# Substitutions in a minibinder against a ketopantoate reductase domain protein

The target is a ketopantoate reductase N-terminal domain-containing protein from Bacillota.

Target sequence: MRLLIYGAGVIGCLYATLFCEAGYDTTIYAHGERLESLKKYGLCYIKNRKRMKVTPRIIENVTNEDTYDFIFLTVRENQVHQALKELRNNNSPNIVTMVNTIEPYSDWEKMCGKGRIIPAFPGAGGSFDGNILKADLTPRLIQPTTFAEINGMETERIMMLSAIFLFCQKLKTC

Starting binder sequence: SRITRRTFKSPDGTATAAVEVVEEGDLAVIAASVLREGEDELKLVWTVEAEPGDDETVQEVVARLREVIA

Computed backbone of the complex, before any changes:
């Protein structure tokens, strides 16, 4: 199971900590100062008042042949169109969009490829204090990330996502 | 500095977990690592900073890592 976090903001890095702590093969796509910080220090965060660190693979380019089972799109809303266009040529089958929008998901499929979009709504917030992430899931401590097929159908990939997030939630309740 | 390590296997024997505690001065770093069958080296999964002698945090890391390799 290979997972890509496409975007190294608060939301992206929070889910990267969850996936890394669960032992998933996790990569973060980043640029600028965030990229340099992640390469130098790893992903540092606060959990239960303790300093923690995970070391996902850090990339600054996603090539066509670098494929992942799930790509988690965690860019800001104004970066979504460019990110989807960049991902169009990448061969990964599944793009889980973690960005609120009023746009139809069919428009996003036109940019990245039909059938690749899985809508999701993260329940998380926080901030960086320098290079240290201070973020958590929302007050519903066990609330899973909400996701579904655009047409509402139950699919194998939805069941796989559910299993990943249920496992991450189980570990977090320690 | 003082270093302690404990290892344990998954129930099916396909994975080995290691919890390593490195103590130096007022700081302990607890590292959780996994070696899965067919891999050459332990892979670091996470670290957590604690005070030296914080056995509760060490046991918490061990318990979580058991779930990761289950």
């Amino acid at each position: 199971m290979r997972l890509l976090i496409y975007g190294a903001g608060v939301i992206g890095c929070l889910y990267a900590t969850l996936f890394c702590e669960a032992g998933y093969d996790t990569t973060i796509y980043a640029h600028g100062e965030r990229l340099e910080s992640l390469k130098k220090y790893g992903l540092c965060y606060i959990k239960n008042r303790k300093r923690m660190k995970v070391t996902p693979r850090i990339i600054e380019n996603v090539t066509n042949e670098d494929t992942y089972d799930f790509i988690f799109l965690t860019v800001r809303e104004n970066q979504v169109h460019q990110a989807l266009k960049e991902l169009r040529n990448n061969n990964s089958p599944n793009i889980v969009t973690m960005v609120n929008t009023i746009e139809p998901y069919s428009d996003w499929e036109k940019m990245c490829g039909k059938g690749r979009i899985i809508p999701a709504f993260p329940g998380a917030g926080g901030s960086f204090d320098g290079n240290i992430l201070k973020a958590d899931l929302t007050p519903r401590l066990i609330q899973p990330t909400t996701f579904a097929e655009i047409n509402g159908m139950e699919t194998e990939r939805i069941m796989m996502l559910s299993a990943i997030f249920l496992f991450c939630q189980k570990l977090k309740t320690c | 500095s003082r270093i302690t390590r404990r290892t344990f296997k998954s129930p099916d024997g396909t994975a080995t977990a290691a919890v390593e505690v490195v103590e130096e001065g007022d700081l302990a770093v607890i590292a959780a690592s996994v070696l899965r069958e067919g891999e050459d080296e332990l892979k670091l999964v996470w670290t957590v900073e604690a005070e030296p002698g914080d056995d509760e945090t060490v046991q918490e890391v061990v318990a979580r890592l058991r779930e990761v390799i289950a």

All structures here are computer models, and the effects on binding are predicted from them rather than measured.

## 1. Thr47 to Lys

With the starting binder as the reference, what does changing Thr47 to Lys in its fourth strand do?

The substitution is predicted to be severely damaging. Thr47 forms a backbone hydrogen bond with target Lys53, whereas the lysine design cannot be placed reliably on the target. Repulsion between the two lysines may contribute.

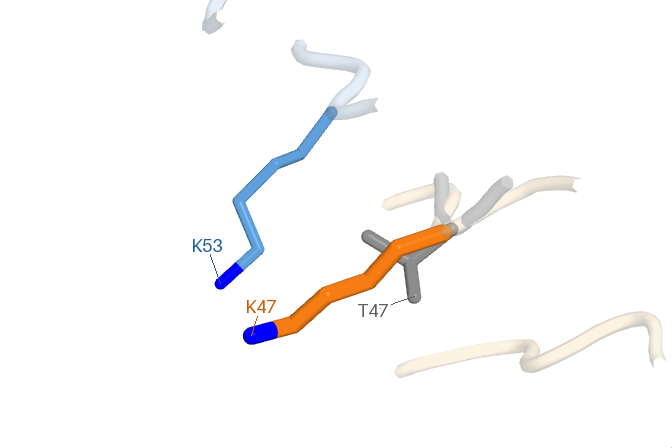
Thr47 to Lys overlaid on the reference pose, with the old side chain in gray, the new one in orange and target Lys53 in blue. The close-ups each come from a single predicted structure, whose polar contacts are dashed; the text counts only contacts that most of the models share.

## 2. Trp46 to Phe

How does the binder fare with Trp46 to Phe, on the same strand?

This change is predicted to be highly advantageous, and the design becomes the reference. Both rings rest against target Glu21 and Met52, so the contacts alone do not explain the gain. The smaller ring may fit that surface more comfortably.

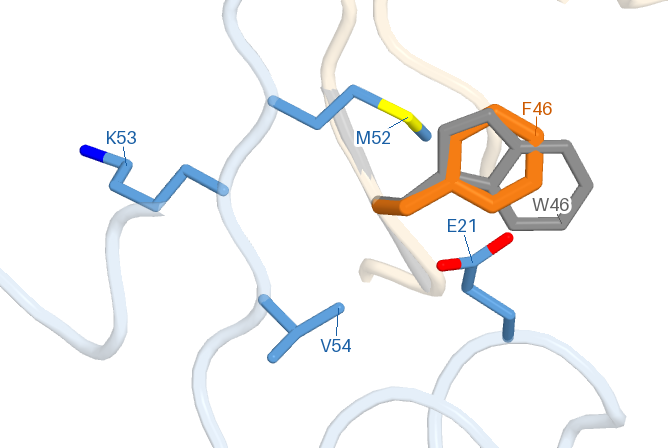
Trp46 to Phe, with target Glu21, Met52, Lys53 and Val54.

## 3. Thr47 to Glu

With Phe46 in place, what follows from Thr47 to Glu?

A strongly damaging effect is predicted. Glu47 keeps the backbone bond to target Lys53 and adds a salt bridge with it, which leaves the loss unexplained. Since both charges fare badly here, a long side chain may suit this strand less well than threonine.

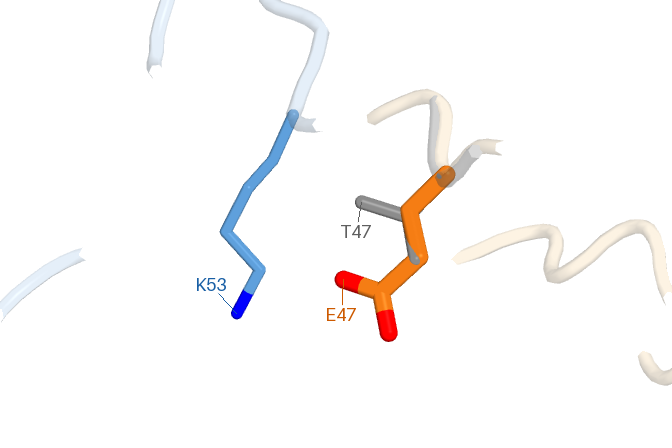
Thr47 to Glu, with target Lys53.

## 4. Glu49 to Arg

Farther along the binder's strand, what is the effect of Glu49 to Arg?

Reversing the charge is predicted to be very damaging. Glu49 lies against target Arg51, and their backbones share a hydrogen bond. The arginine design has no dependable bound arrangement, plausibly because it would bring two positive side chains together.

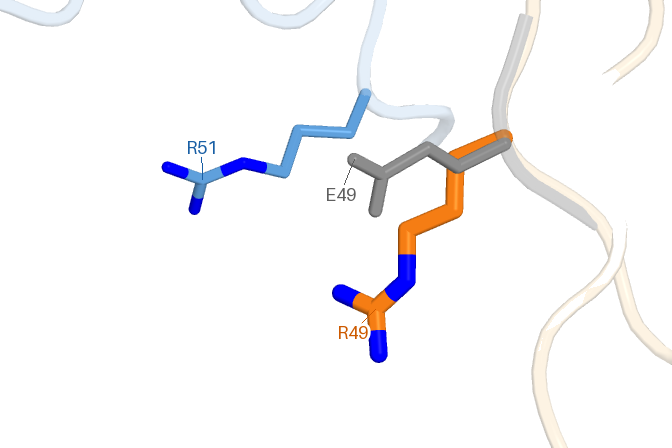
Glu49 to Arg overlaid on the reference pose, with target Arg51.

## 5. Glu49 to Asp

What happens when the substitution is Glu49 to Asp?

It is predicted to be severely damaging. Glutamate's backbone bond and packing with target Arg51 give way to an uncertain placement of the binder. Aspartate keeps the charge but is one carbon shorter, so charge alone seems insufficient in this reference.

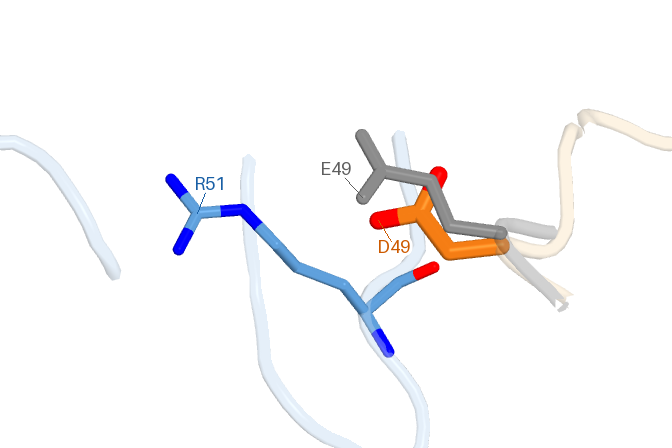
Glu49 to Asp superimposed on the reference pose, with target Arg51.

## 6. Val45 to Leu

How does Val45 to Leu, also in the fourth strand, compare with the reference?

Leucine is predicted to be advantageous and joins Phe46 in the new reference. Valine sits against target Glu21, while the longer leucine meets target Gly23. Elsewhere, binder Lys43 gains hydrogen bonds to the backbone of target Gly23 and Tyr24, binder Glu67 trades contact with target Leu171 for Cys174, and binder Val68 loses contact with target Ala22. The benefit may come from this wider adjustment.

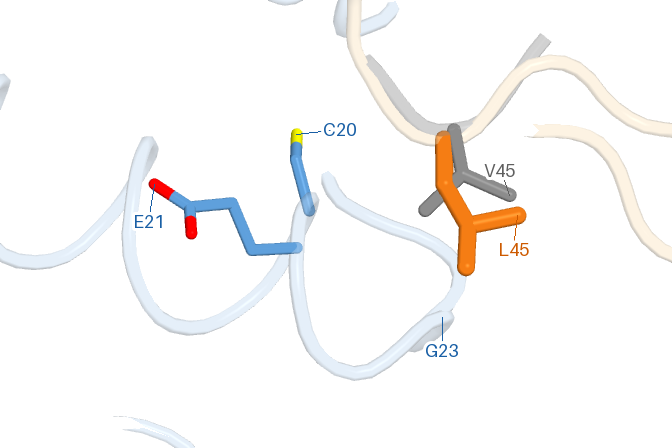
Val45 to Leu, with target Cys20, Glu21 and Gly23.

## 7. Arg64 to His

In the binder's helix, what does Arg64 to His do?

The prediction is that it is advantageous, so His64 is carried forward with Leu45 and Phe46. Arg64 forms a salt bridge with target Glu21 and both touches target Leu171 and hydrogen-bonds to its backbone, but it lies near the like charge of target Lys47.

Histidine nestles against Glu21 and Leu171 and bonds to the Glu21 backbone. Binder Glu67 and Val68 also regain their contacts with target Leu171 and Ala22, respectively. A compact, mostly neutral ring may ease repulsion and let the helix settle.

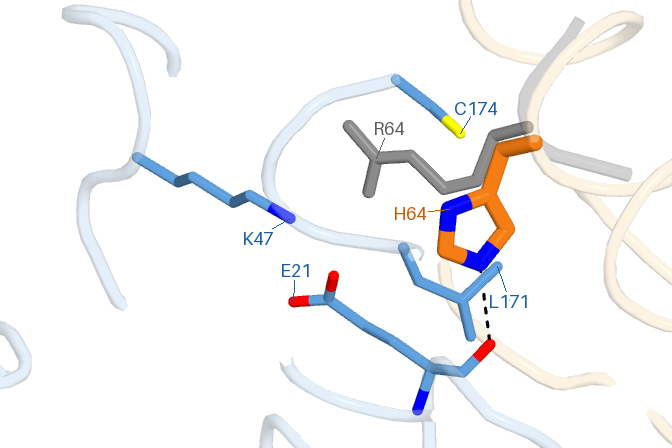
Arg64 to His, with target Glu21, Lys47, Leu171 and Cys174.

## 8. Glu67 to Phe

One helical turn along, what comes of Glu67 to Phe?

The substitution is predicted to be tolerated, with no clear change, and the reference stays. Glu67 makes a salt bridge with target Lys170 and touches Leu171 and Cys174. Phenylalanine gives up the bridge but lies against all of these and target Phe167, so nonpolar contact may offset the lost charge pair.

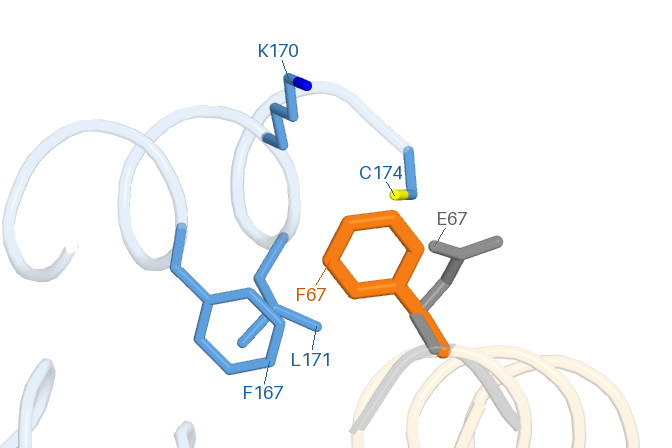
Glu67 to Phe, with target Phe167, Lys170, Leu171 and Cys174.

## 9. Leu44 to Val

Back on the fourth strand, how does the binder respond to Leu44 to Val?

Valine is predicted to be tolerated, performing much like the reference, and is not kept. Leu44 only grazes target Thr55, and valine has no consistent target contact, so there is probably little to lose.

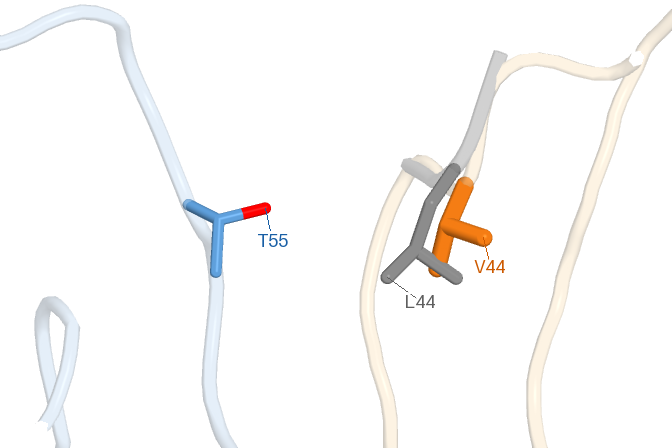
Leu44 to Val, with target Thr55.

## 10. Glu67 to Tyr

What is the result of Glu67 to Tyr in the helix?

The predicted effect is neutral, and Glu67 remains. Tyrosine replaces the salt bridge to target Lys170 with packing across target Phe167, Lys170, Leu171 and Cys174. This mirrors phenylalanine, suggesting that the hydroxyl adds little.

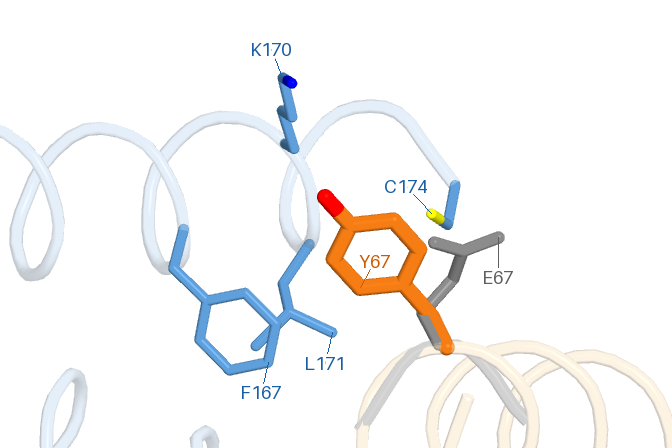
Glu67 to Tyr, with target Phe167, Lys170, Leu171 and Cys174.

## 11. Leu44 to Arg

What does introducing a charge with Leu44 to Arg do?

Arginine is predicted to be tolerated without benefit, leaving the reference unchanged. Leucine's glancing contact with target Thr55 disappears, and arginine finds no lasting partner on the target. The position appears peripheral to the interface.

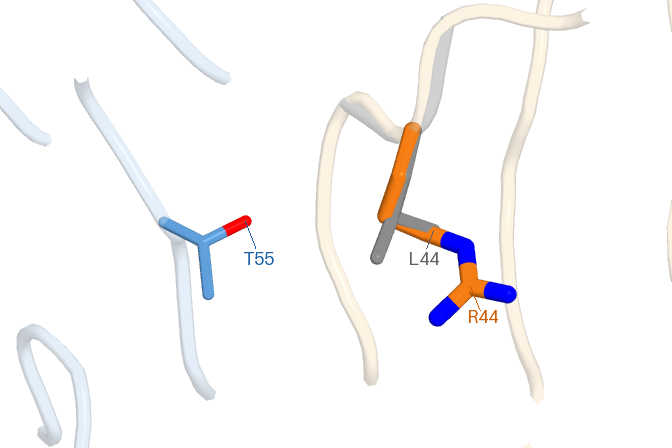
Leu44 to Arg, with target Thr55.

## 12. Glu49 to Lys

How does a design carrying Glu49 to Lys perform?

Lysine here is predicted to be highly damaging. Where glutamate pairs its backbone with target Arg51 and rests against it, this design yields no trustworthy complex. As with arginine, a positive charge facing Arg51 is a likely cause.

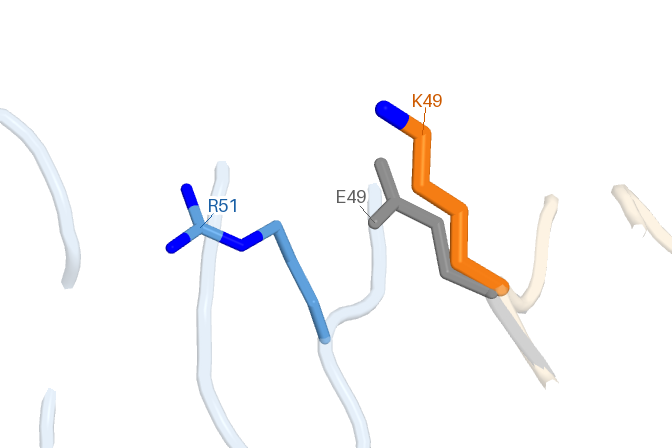
Glu49 to Lys overlaid on the reference pose, with target Arg51.

## 13. Glu67 to Asp

What follows from shortening a helix side chain with Glu67 to Asp?

The change is predicted to be tolerated, about level with the reference, and is not adopted. Glutamate's salt bridge to target Lys170 and its packing are lost, and aspartate merely brushes target Phe167, Lys170, Leu171 and Lys172. The bridge therefore seems dispensable even without a ring to compensate.

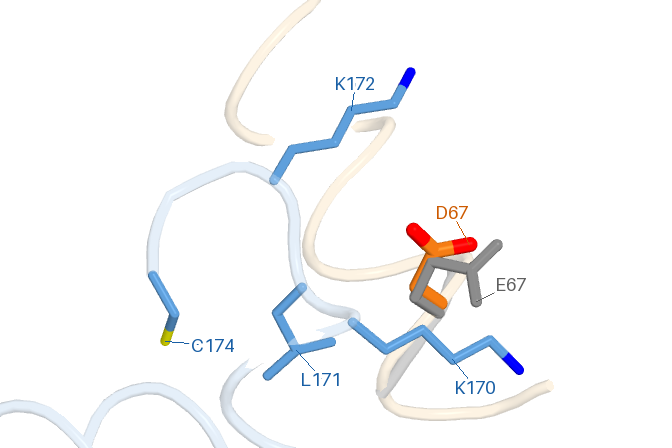
Glu67 to Asp, with target Lys170, Leu171, Lys172 and Cys174.

## 14. Glu49 to Arg

Now that the reference includes Leu45 and His64, what does Glu49 to Arg do?

It is again predicted to be severely damaging. Glutamate's backbone bond and packing with target Arg51 are replaced by an unreliable binding geometry, as in design 4. The proposed charge repulsion fits both backgrounds.

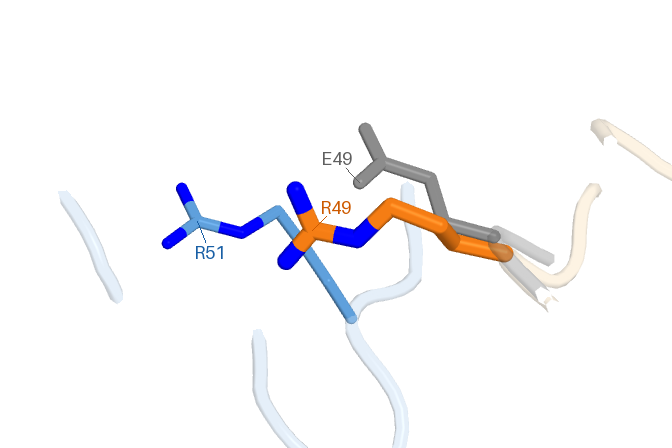
Glu49 to Arg superimposed on the reference pose, with target Arg51.

## 15. Thr47 to Ser

How does the strand respond to Thr47 to Ser?

Serine is predicted to be tolerated with little difference, so the reference keeps threonine. The backbone bond to target Lys53 persists, and binder Glu60 gains a salt bridge with target Lys50 without evident benefit. Both side chains are small and carry a hydroxyl, so threonine's extra methyl appears unnecessary.

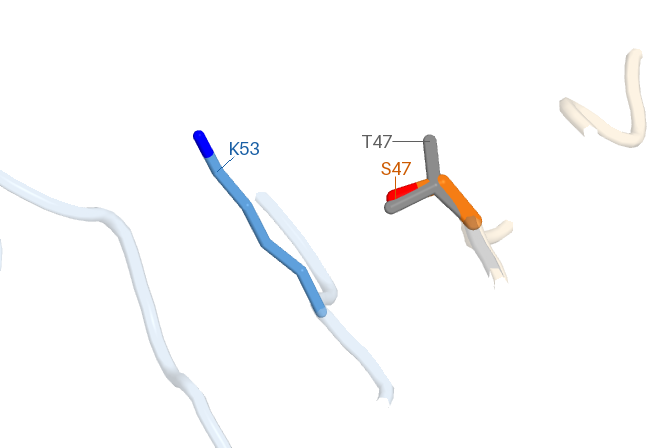
Thr47 to Ser, with target Lys53.

## 16. Thr47 to Leu

At the same position, what is the effect of Thr47 to Leu?

This substitution is predicted to be strongly damaging. Leucine retains the backbone bond and adds packing against target Lys53, so the contacts offer no explanation. Taken with lysine, glutamate and serine, it suggests that the position needs small size, a hydroxyl or both.

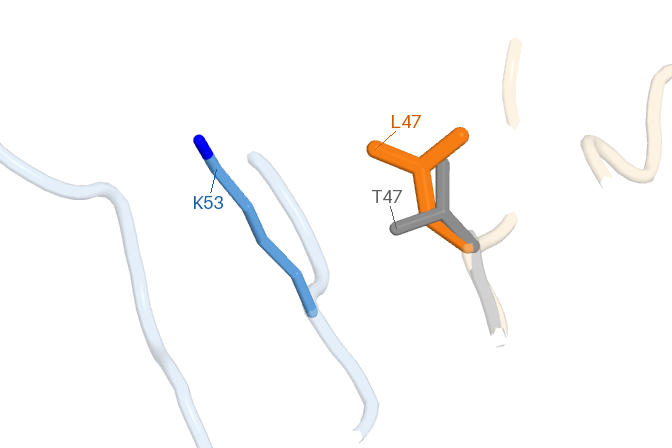
Thr47 to Leu, with target Lys53.

## 17. Glu49 to Asp

With Leu45 and His64 present, how does Glu49 to Asp fare?

Here it is predicted to be tolerated, roughly matching the reference without replacing it. Aspartate preserves both the backbone bond and the packing with target Arg51. The contrast with design 5 may mean that Leu45 and His64 steady the interface enough to accept a shorter acid, though no design separates their roles in this.

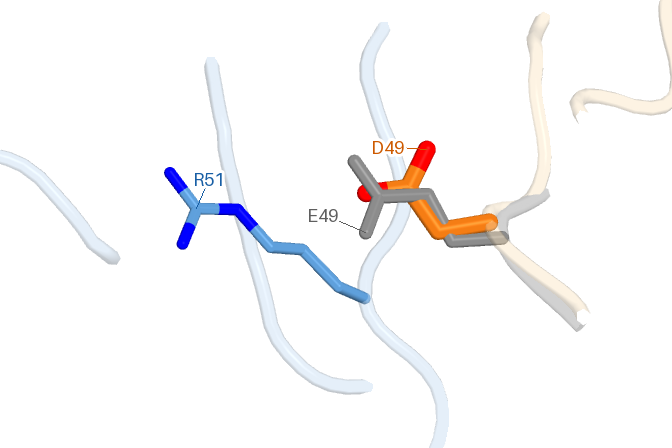
Glu49 to Asp, with target Arg51.

## What this target wants from a binder

The best overall is design 7, which combines Val45 to Leu, Trp46 to Phe and Arg64 to His and is predicted to bind far better than the starting binder.

Its sequence: SRITRRTFKSPDGTATAAVEVVEEGDLAVIAASVLREGEDELKLLFTVEAEPGDDETVQEVVAHLREVIA

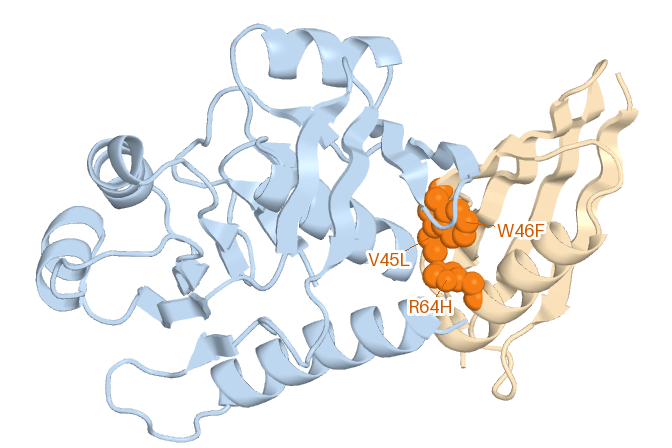
The whole final complex, with the target in pale blue, the binder in pale orange and the substituted Leu45, Phe46 and His64 side chains as orange spheres.

The predictions favor a binder strand whose backbone pairs with target Lys53 and Arg51 through positions 47 and 49. Position 47 does best with threonine or serine. Position 49 favors an acid, with glutamate more dependable than aspartate. Nearby, phenylalanine is preferred to tryptophan at 46, against target Glu21 and Met52, and leucine to valine at 45, against target Gly23.

On the binder's helix, the models favor histidine over arginine at 64, beside target Glu21 and Leu171. Position 67 accepts acidic or aromatic side chains, and strand position 44 is indifferent to the substitutions tried. Binder Lys43, Val48, Asp54, Thr57 and Val68 also contact the target, but their preferences are untested.

The predictions argue against a positive charge at binder position 49 and against larger side chains at 47, even those that add a salt bridge or packing.